# Exploring a minibinder for a bacterial zinc-finger protein

The target is a bacterial transcription factor zinc-finger domain-containing protein.

Target sequence: MSHQTESEEEYFLRQEIEKKREAVKKRQSELAEEERERLKELHWMRCAKCGAELHEVVFNGVKVDKCFSCGGVYLDDGELEQLVGKPGWFESMSRLFR

Starting binder: GKRYVIWERSIGGIKIVLYPDYGDDGEDNYIFVFYFPKLKFHIAVNFPANDENAIEKIEKAIKIFLEEIKKLQ

Predicted complex (target, then binder):
């Protein structure tokens, strides 16, 4: 029962994310050049949740970005995989950056 | 300056929120923010909007985080 429920959740999640990606691609492709550039300037190196500046820190040899306002840690593509290779990374990060 | 929420869902004690992001080279990105309420902590993972493997990467990230939460108990 719980295994079957988890598989159904994964399938539904997959479908929902893909449909939302397509909708976002369409919406963003319809933006005027000026508005797109304004959004880039507004959001560059800013926390997605609260809008505060992100600051670069090094954690376990990986450069990550930290929001000191709401406590978030930002990983670029591929950085999660670098962190996973080091035992205890998640517990350490959760204690150090909360 | 807050970003709009594209999508959000809770799975296994993790809250996941998808936001848009805007890259330097004119290509857009996505930000998936994983909230761990019991830890009062969150991790965001950023990837290109045109990444054909984005769904796989997010599914892998979910599995990684669920396993790490189990280790902390």
């Amino acid at each position: 029962m719980s295994h079957q429920t988890e598989s159904e959740e994964e399938y539904f999640l997959r479908q929902e994310i893909e449909k939302k990606r397509e909708a976002v691609k369409k919406r963003q492709s319809e933006l005027a050049e000026e508005e797109r550039e304004r959004l880039k300037e507004l959001h560059w190196m800013r926390c997605a949740k609260c809008g505060a500046e992100l600051h670069e820190v090094v954690f376990n040899g990986v450069k990550v970005d930290k929001c000191f306002s709401c406590g978030g840690v930002y990983l670029d593509d591929g950085e999660l995989e670098q962190l996973v290779g080091k035992p205890g990374w998640f517990e350490s990060m959760s204690r150090l950056f909360r | 300056g807050k970003r709009y929420v594209i999508w959000e869902r809770s799975i296994g004690g993790i809250k996941i929120v998808l936001y848009p992001d805007y890259g330097d080279d004119g290509e857009d990105n996505y930000i998936f923010v994983f909230y761990f309420p019991k830890l009062k902590f969150h991790i965001a993972v950023n990837f290109p909007a045109n990444d054909e493997n984005a769904i796989e990467k997010i599914e892998k990230a979910i599995k990684i985080f669920l396993e790490e939460i189990k280790k902390l108990q």

All structures and outcomes here are computed rather than measured, with each effect drawn from a comparison of predicted interfaces.

## R3A+F41Y+I43L

Binder loop residue R3 hydrogen-bonds to the target's backbone at H43 and R46. On binder strand 4, F41 and I43 share a hydrophobic patch around target M93. What happens when all three change?

Prediction: This design comes out behind the start, which remains the working design. A3 has no steady contact, while Y41 gives up target R98 and L43 trades target F90 for V73. Any of these could contribute.

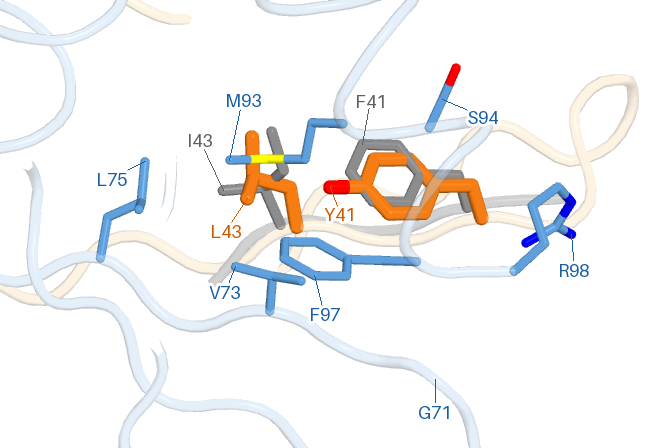
F41Y and I43L near target V73, L75 and M93, with old side chains gray, new ones orange and target residues blue. The close-ups each come from a single predicted structure, whose polar contacts are dashed; some don't hold up in repeat predictions, and the text doesn't count them.

## R3F

Besides its hydrogen bonds, binder R3 rests against target H43 and A48. Can an aromatic ring take its place?

Prediction: Predicted binding is about the same, so R3 stays. F3 lies against target H43, R46, C47 and A48. That packing may offset the lost hydrogen bonds and some contacts that disappear nearby.

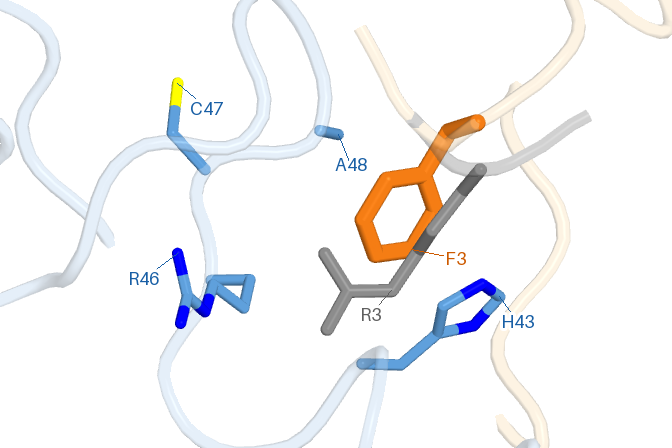
R3F beside target H43, R46, C47 and A48.

## A49P

The backbone of binder loop residue A49 hydrogen-bonds to target R21. What does a rigid proline do here?

Prediction: The design ties with the start and is set aside. P49 only grazes target R21, suggesting that this hydrogen bond is dispensable.

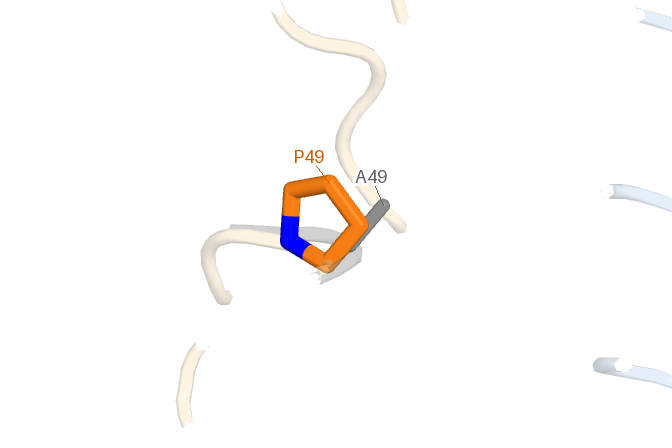
A49P, with no target residue near enough to be drawn.

## N46E

On binder strand 4, N46 pairs with the backbone of target L75 and D77. Does a negative charge matter?

Prediction: There is no clear change, and N46 stays. E46 sits near the similarly charged target D76 but preserves the backbone pairing, which probably explains the tolerance.

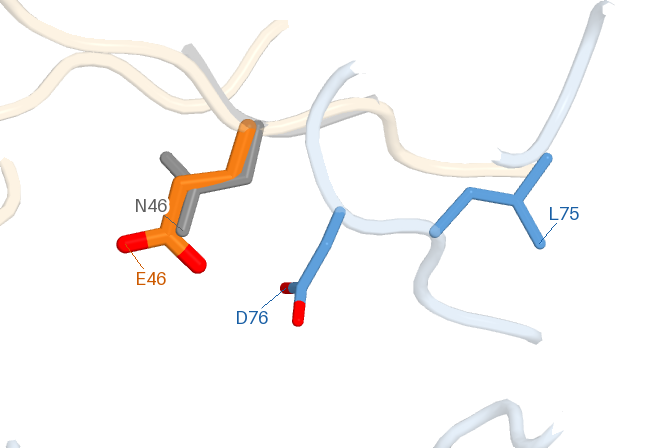
N46E with target L75 and D76.

## W7L+Y30F+A44G

Binder W7, on strand 1, touches target L13, I17 and K20 and hydrogen-bonds to E16. On strand 3, Y30 meets target V24 and bonds to the backbone of R21. On strand 4, A44 touches target Y74. How do smaller side chains fare?

Prediction: Predicted binding is stronger, and this becomes the working design. L7 touches target E16 and K20, F30 lies along target R21, V24 and K25, and G44 keeps its backbone pairing while losing target Y74. Binder R9 and I11 also gain contacts. Less bulk may let the sheet settle against the target helix despite the lost hydrogen bonds, but no substitution can be credited alone.

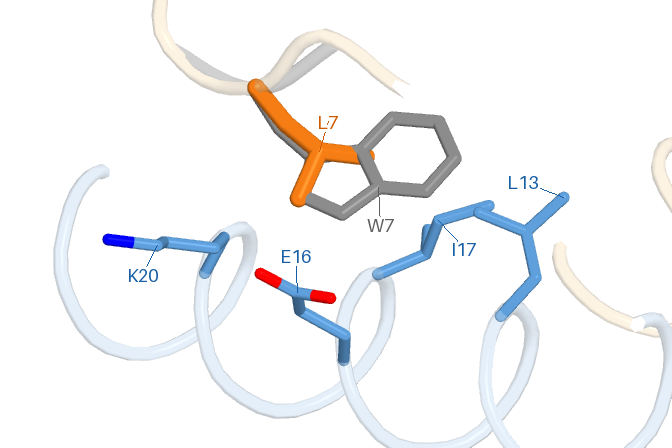
W7L among target L13, E16, I17 and K20.

## Y19K+D24S+F36W

Binder Y19, on strand 2, touches target A48. Loop residue D24 forms a salt bridge with target K40, and F36, on strand 3, meets target F90. What follows from replacing them together?

Prediction: The design falls behind in the prediction and is dropped. K19 adds a hydrogen bond to target A48's backbone, S24 touches target W44, and W36 still meets target F90. Losing the salt bridge is one plausible cause.

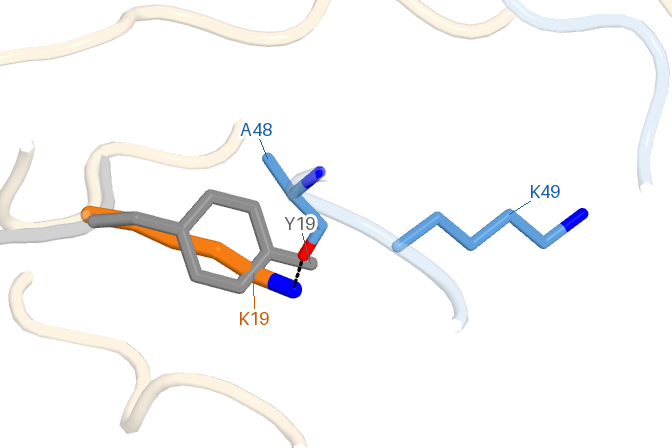
Y19K next to target A48 and K49.

## F32M+I62F+I64W

Binder F32, on strand 3, contacts target I17. In the binder's helix, I62 brushes target E10 and L13, while I64 meets target L80 and V84. Does rearranging hydrophobic bulk make a difference?

Prediction: It finishes level with the working design and is not kept. M32 retains target I17, F62 finds no steady partner, and W64 adds target E81. Binder E68 loses its hold on target W89, perhaps cancelling any gain.

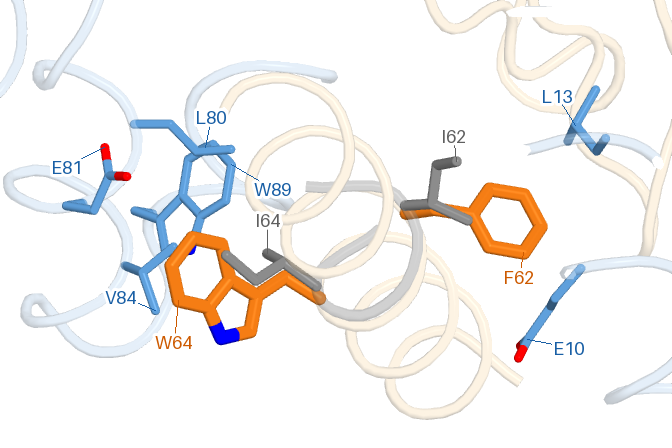
I64W and I62F with target E10, L13, L80, E81, V84 and W89.

## L72M

Near the end of the binder's helix, L72 leans on target F90 and E91. How does a more flexible methionine compare?

Prediction: Neither comes out ahead, so L72 stays. M72 touches the same residues, suggesting that either hydrophobic side chain suits this spot.

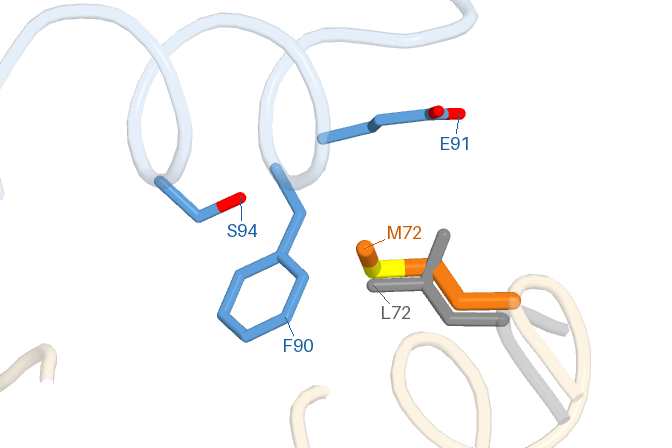
L72M near target F90, E91 and S94.

## R3K+L39F+V45T

Binder R3 bonds to the backbone of target H43 and R46. Loop residue L39 touches target F90 and makes a backbone hydrogen bond to target R98, while V45 on strand 4 skims target L75. What do these three swaps do?

Prediction: Predicted binding is weaker, and the working design stands. T45 now rests on target L75, but K3 has no steady contact, and F39 keeps target F90 without the hydrogen bond. Lysine may be unable to mimic arginine's flat, hydrogen-bonding tip, though its effect is not isolated.

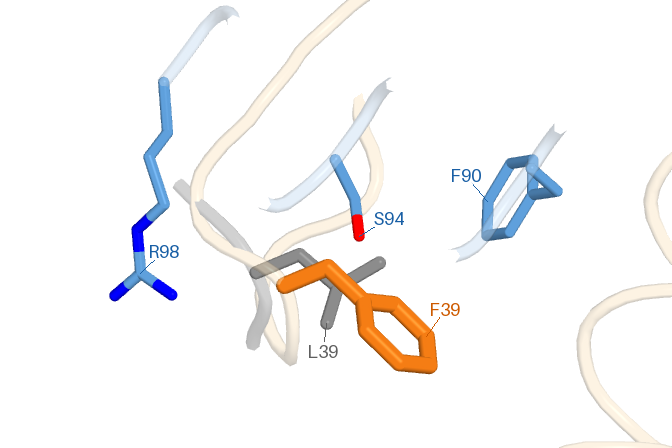
L39F with target F90, S94 and R98.

## R3F+I11V+G23D

Binder R3 sits against target H43 and A48, I11 on strand 1 contacts target E9 and E10, and loop residue G23 grazes target K40. How does phenylalanine fare alongside a valine and an aspartate?

Prediction: The result is a tie, and nothing is carried forward. F3 spreads across target H43, R46, C47 and A48 and pairs with A48's backbone. V11 and D23 make only glancing contacts, so a gain at binder position 3 may be offset elsewhere.

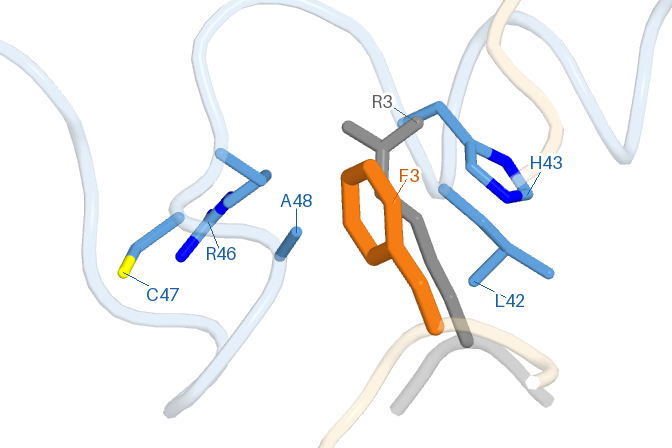
R3F among target L42, H43, R46, C47 and A48.

## F30W+F32I+I43E

Binder F30 and F32 face the target helix between I17 and K25. Binder I43 nestles among target L75, W89, F90 and M93. What comes of resizing the first two and giving the third a charge?

Prediction: This design comes out far behind and is discarded. It cannot be placed reliably on the target, so its contacts are unknown. Burying glutamate among hydrophobic residues is the likeliest problem, although the other substitutions may contribute.

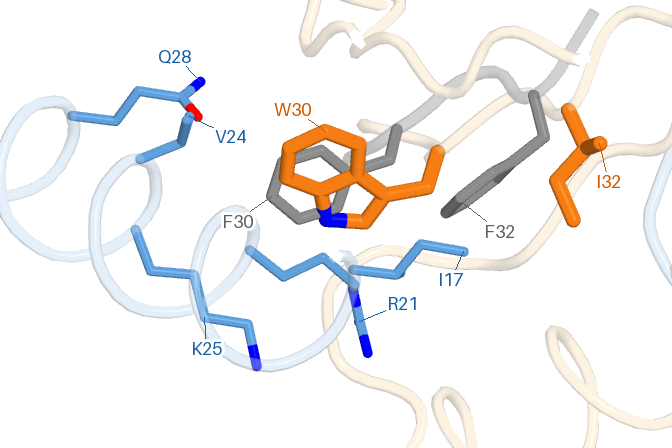
F30W and F32I laid onto the earlier design's pose, near target I17, R21, V24 and K25.

## Y22L+F41R+I58V

Binder loop residue Y22 touches target L39, K40 and H43. Binder F41 meets target V73, M93, S94 and R98, and helix residue I58 contacts target I17. What happens with two smaller side chains and a new positive charge?

Prediction: Weaker predicted binding rules this design out. L22 trades target H43 for R36, V58 scarcely reaches target I17, and R41 touches target F97 while sitting close to positively charged R98. Lost hydrophobic packing and charge repulsion are both plausible costs.

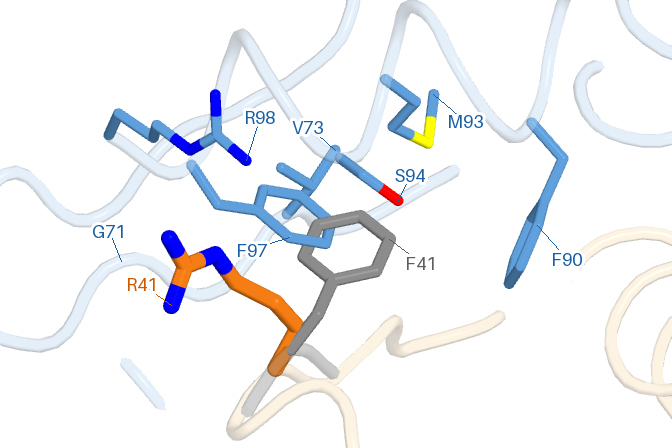
F41R with target V73, M93, S94, F97 and R98.

## K2R

Near the binder's N terminus, K2 lightly brushes target H43 and K49. Does arginine behave differently?

Prediction: Predicted binding is essentially unchanged, and K2 stays. R2 also approaches target C50, but its contacts are probably too faint to matter.

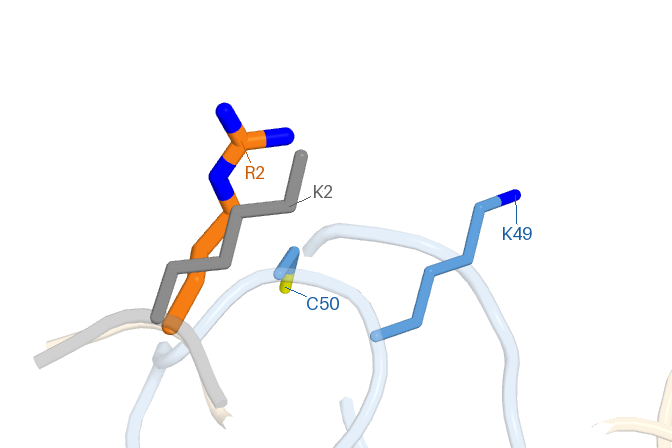
K2R beside target K49 and C50.

## R3F

Binder R3 still hydrogen-bonds to target H43 and R46. What does phenylalanine do as the only change to a design carrying W7L+Y30F+A44G?

Prediction: It comes out ahead and joins the working design. F3 covers target H43, R46, C47 and A48 and bonds to A48's backbone. Binder I11, Y22 and G23 gain contacts too.

Context seems to matter. On the starting binder, R3F tied and lacked that backbone bond. With I11V+G23D it made the bond yet also tied, suggesting that those companions masked its benefit.

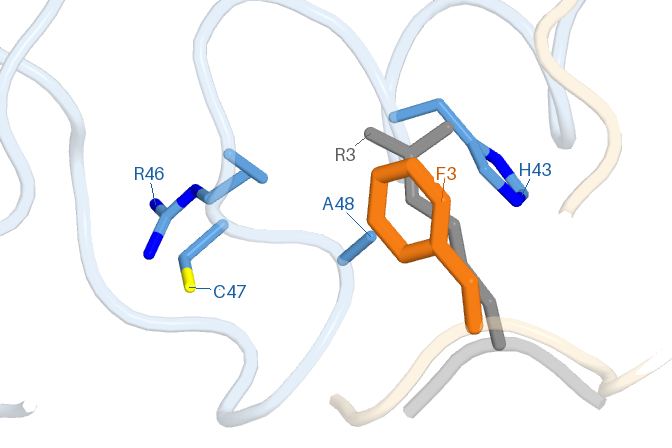
R3F against target H43, R46, C47 and A48.

## I11N+N46S+I64M

Binder I11 touches target E10 and L13, N46 pairs with target L75 and D77, and I64 rests on target L80 and V84. How does the interface respond to changes at all three sites?

Prediction: Predicted binding is far weaker, so the design is dropped. S46 keeps the backbone pairing and M64 adds target W89, but N11 loses steady contact. Binder F3 also loses some packing and its backbone bond. Removing hydrophobic contact at binder position 11 is a reasonable suspect, though untested alone.

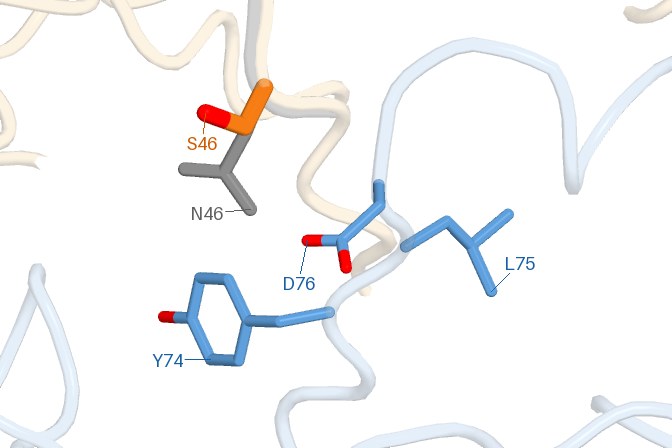
N46S near target Y74, L75 and D76.

## P20S

On binder strand 2, P20 makes only glancing contact with target V24, Q28 and H43. What changes with serine?

Prediction: The design lands far behind, and P20 stays. S20 just brushes target V24, a local change too small to explain the result. Elsewhere, binder F3 loses its backbone bond, I6 loses target V24, and Y22 loses target Q28, although other contacts appear. Proline may hold the binder in a shape that positions these residues.

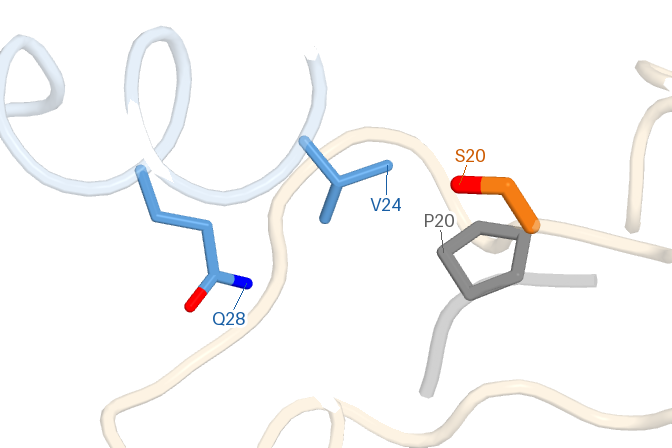
P20S with target V24 and Q28.

## What this target wants from a binder

The best design carries R3F+W7L+Y30F+A44G, and its predicted binding is far stronger than the start's, with a confidently modelled interface.

Final binder: GKFYVILERSIGGIKIVLYPDYGDDGEDNFIFVFYFPKLKFHIGVNFPANDENAIEKIEKAIKIFLEEIKKLQ

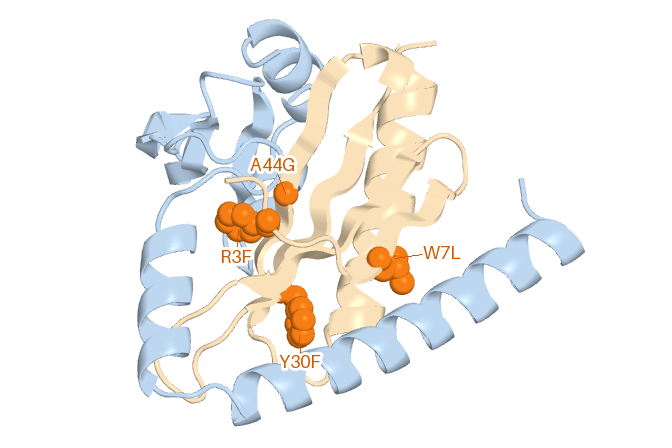
The final complex, with the target pale blue, the binder pale orange and side chains that differ from the start as orange spheres.

The predictions favor a binder whose strand 4 pairs with the target's backbone, joining binder H42, G44 and N46 to target V73, L75 and D77. Beside that pairing, hydrophobic binder residues F41, I43, I64, F65 and L72 cover the patch around target L80, W89, F90 and M93. Binder position 46 tolerates glutamate and position 72 methionine, whereas designs that included a charge at 41 or 43 fell behind.

Along the target's long helix, the favored design presents nonpolar binder residues L7, I11, F30 and F32, with L7 and F30 supported only as a set with G44. At binder position 3, the predictions favor phenylalanine against target H43 and R46 through A48, once that set is in place. Salt bridges accompany the packing, including binder R9 to target E16 and binder D24 to target K40.

The predictions also favor keeping binder P20, however little it touches. With less certainty, because these substitutions came in groups, they argue against alanine or lysine at binder position 3, a polar side chain at 11, and removing the charge at 24.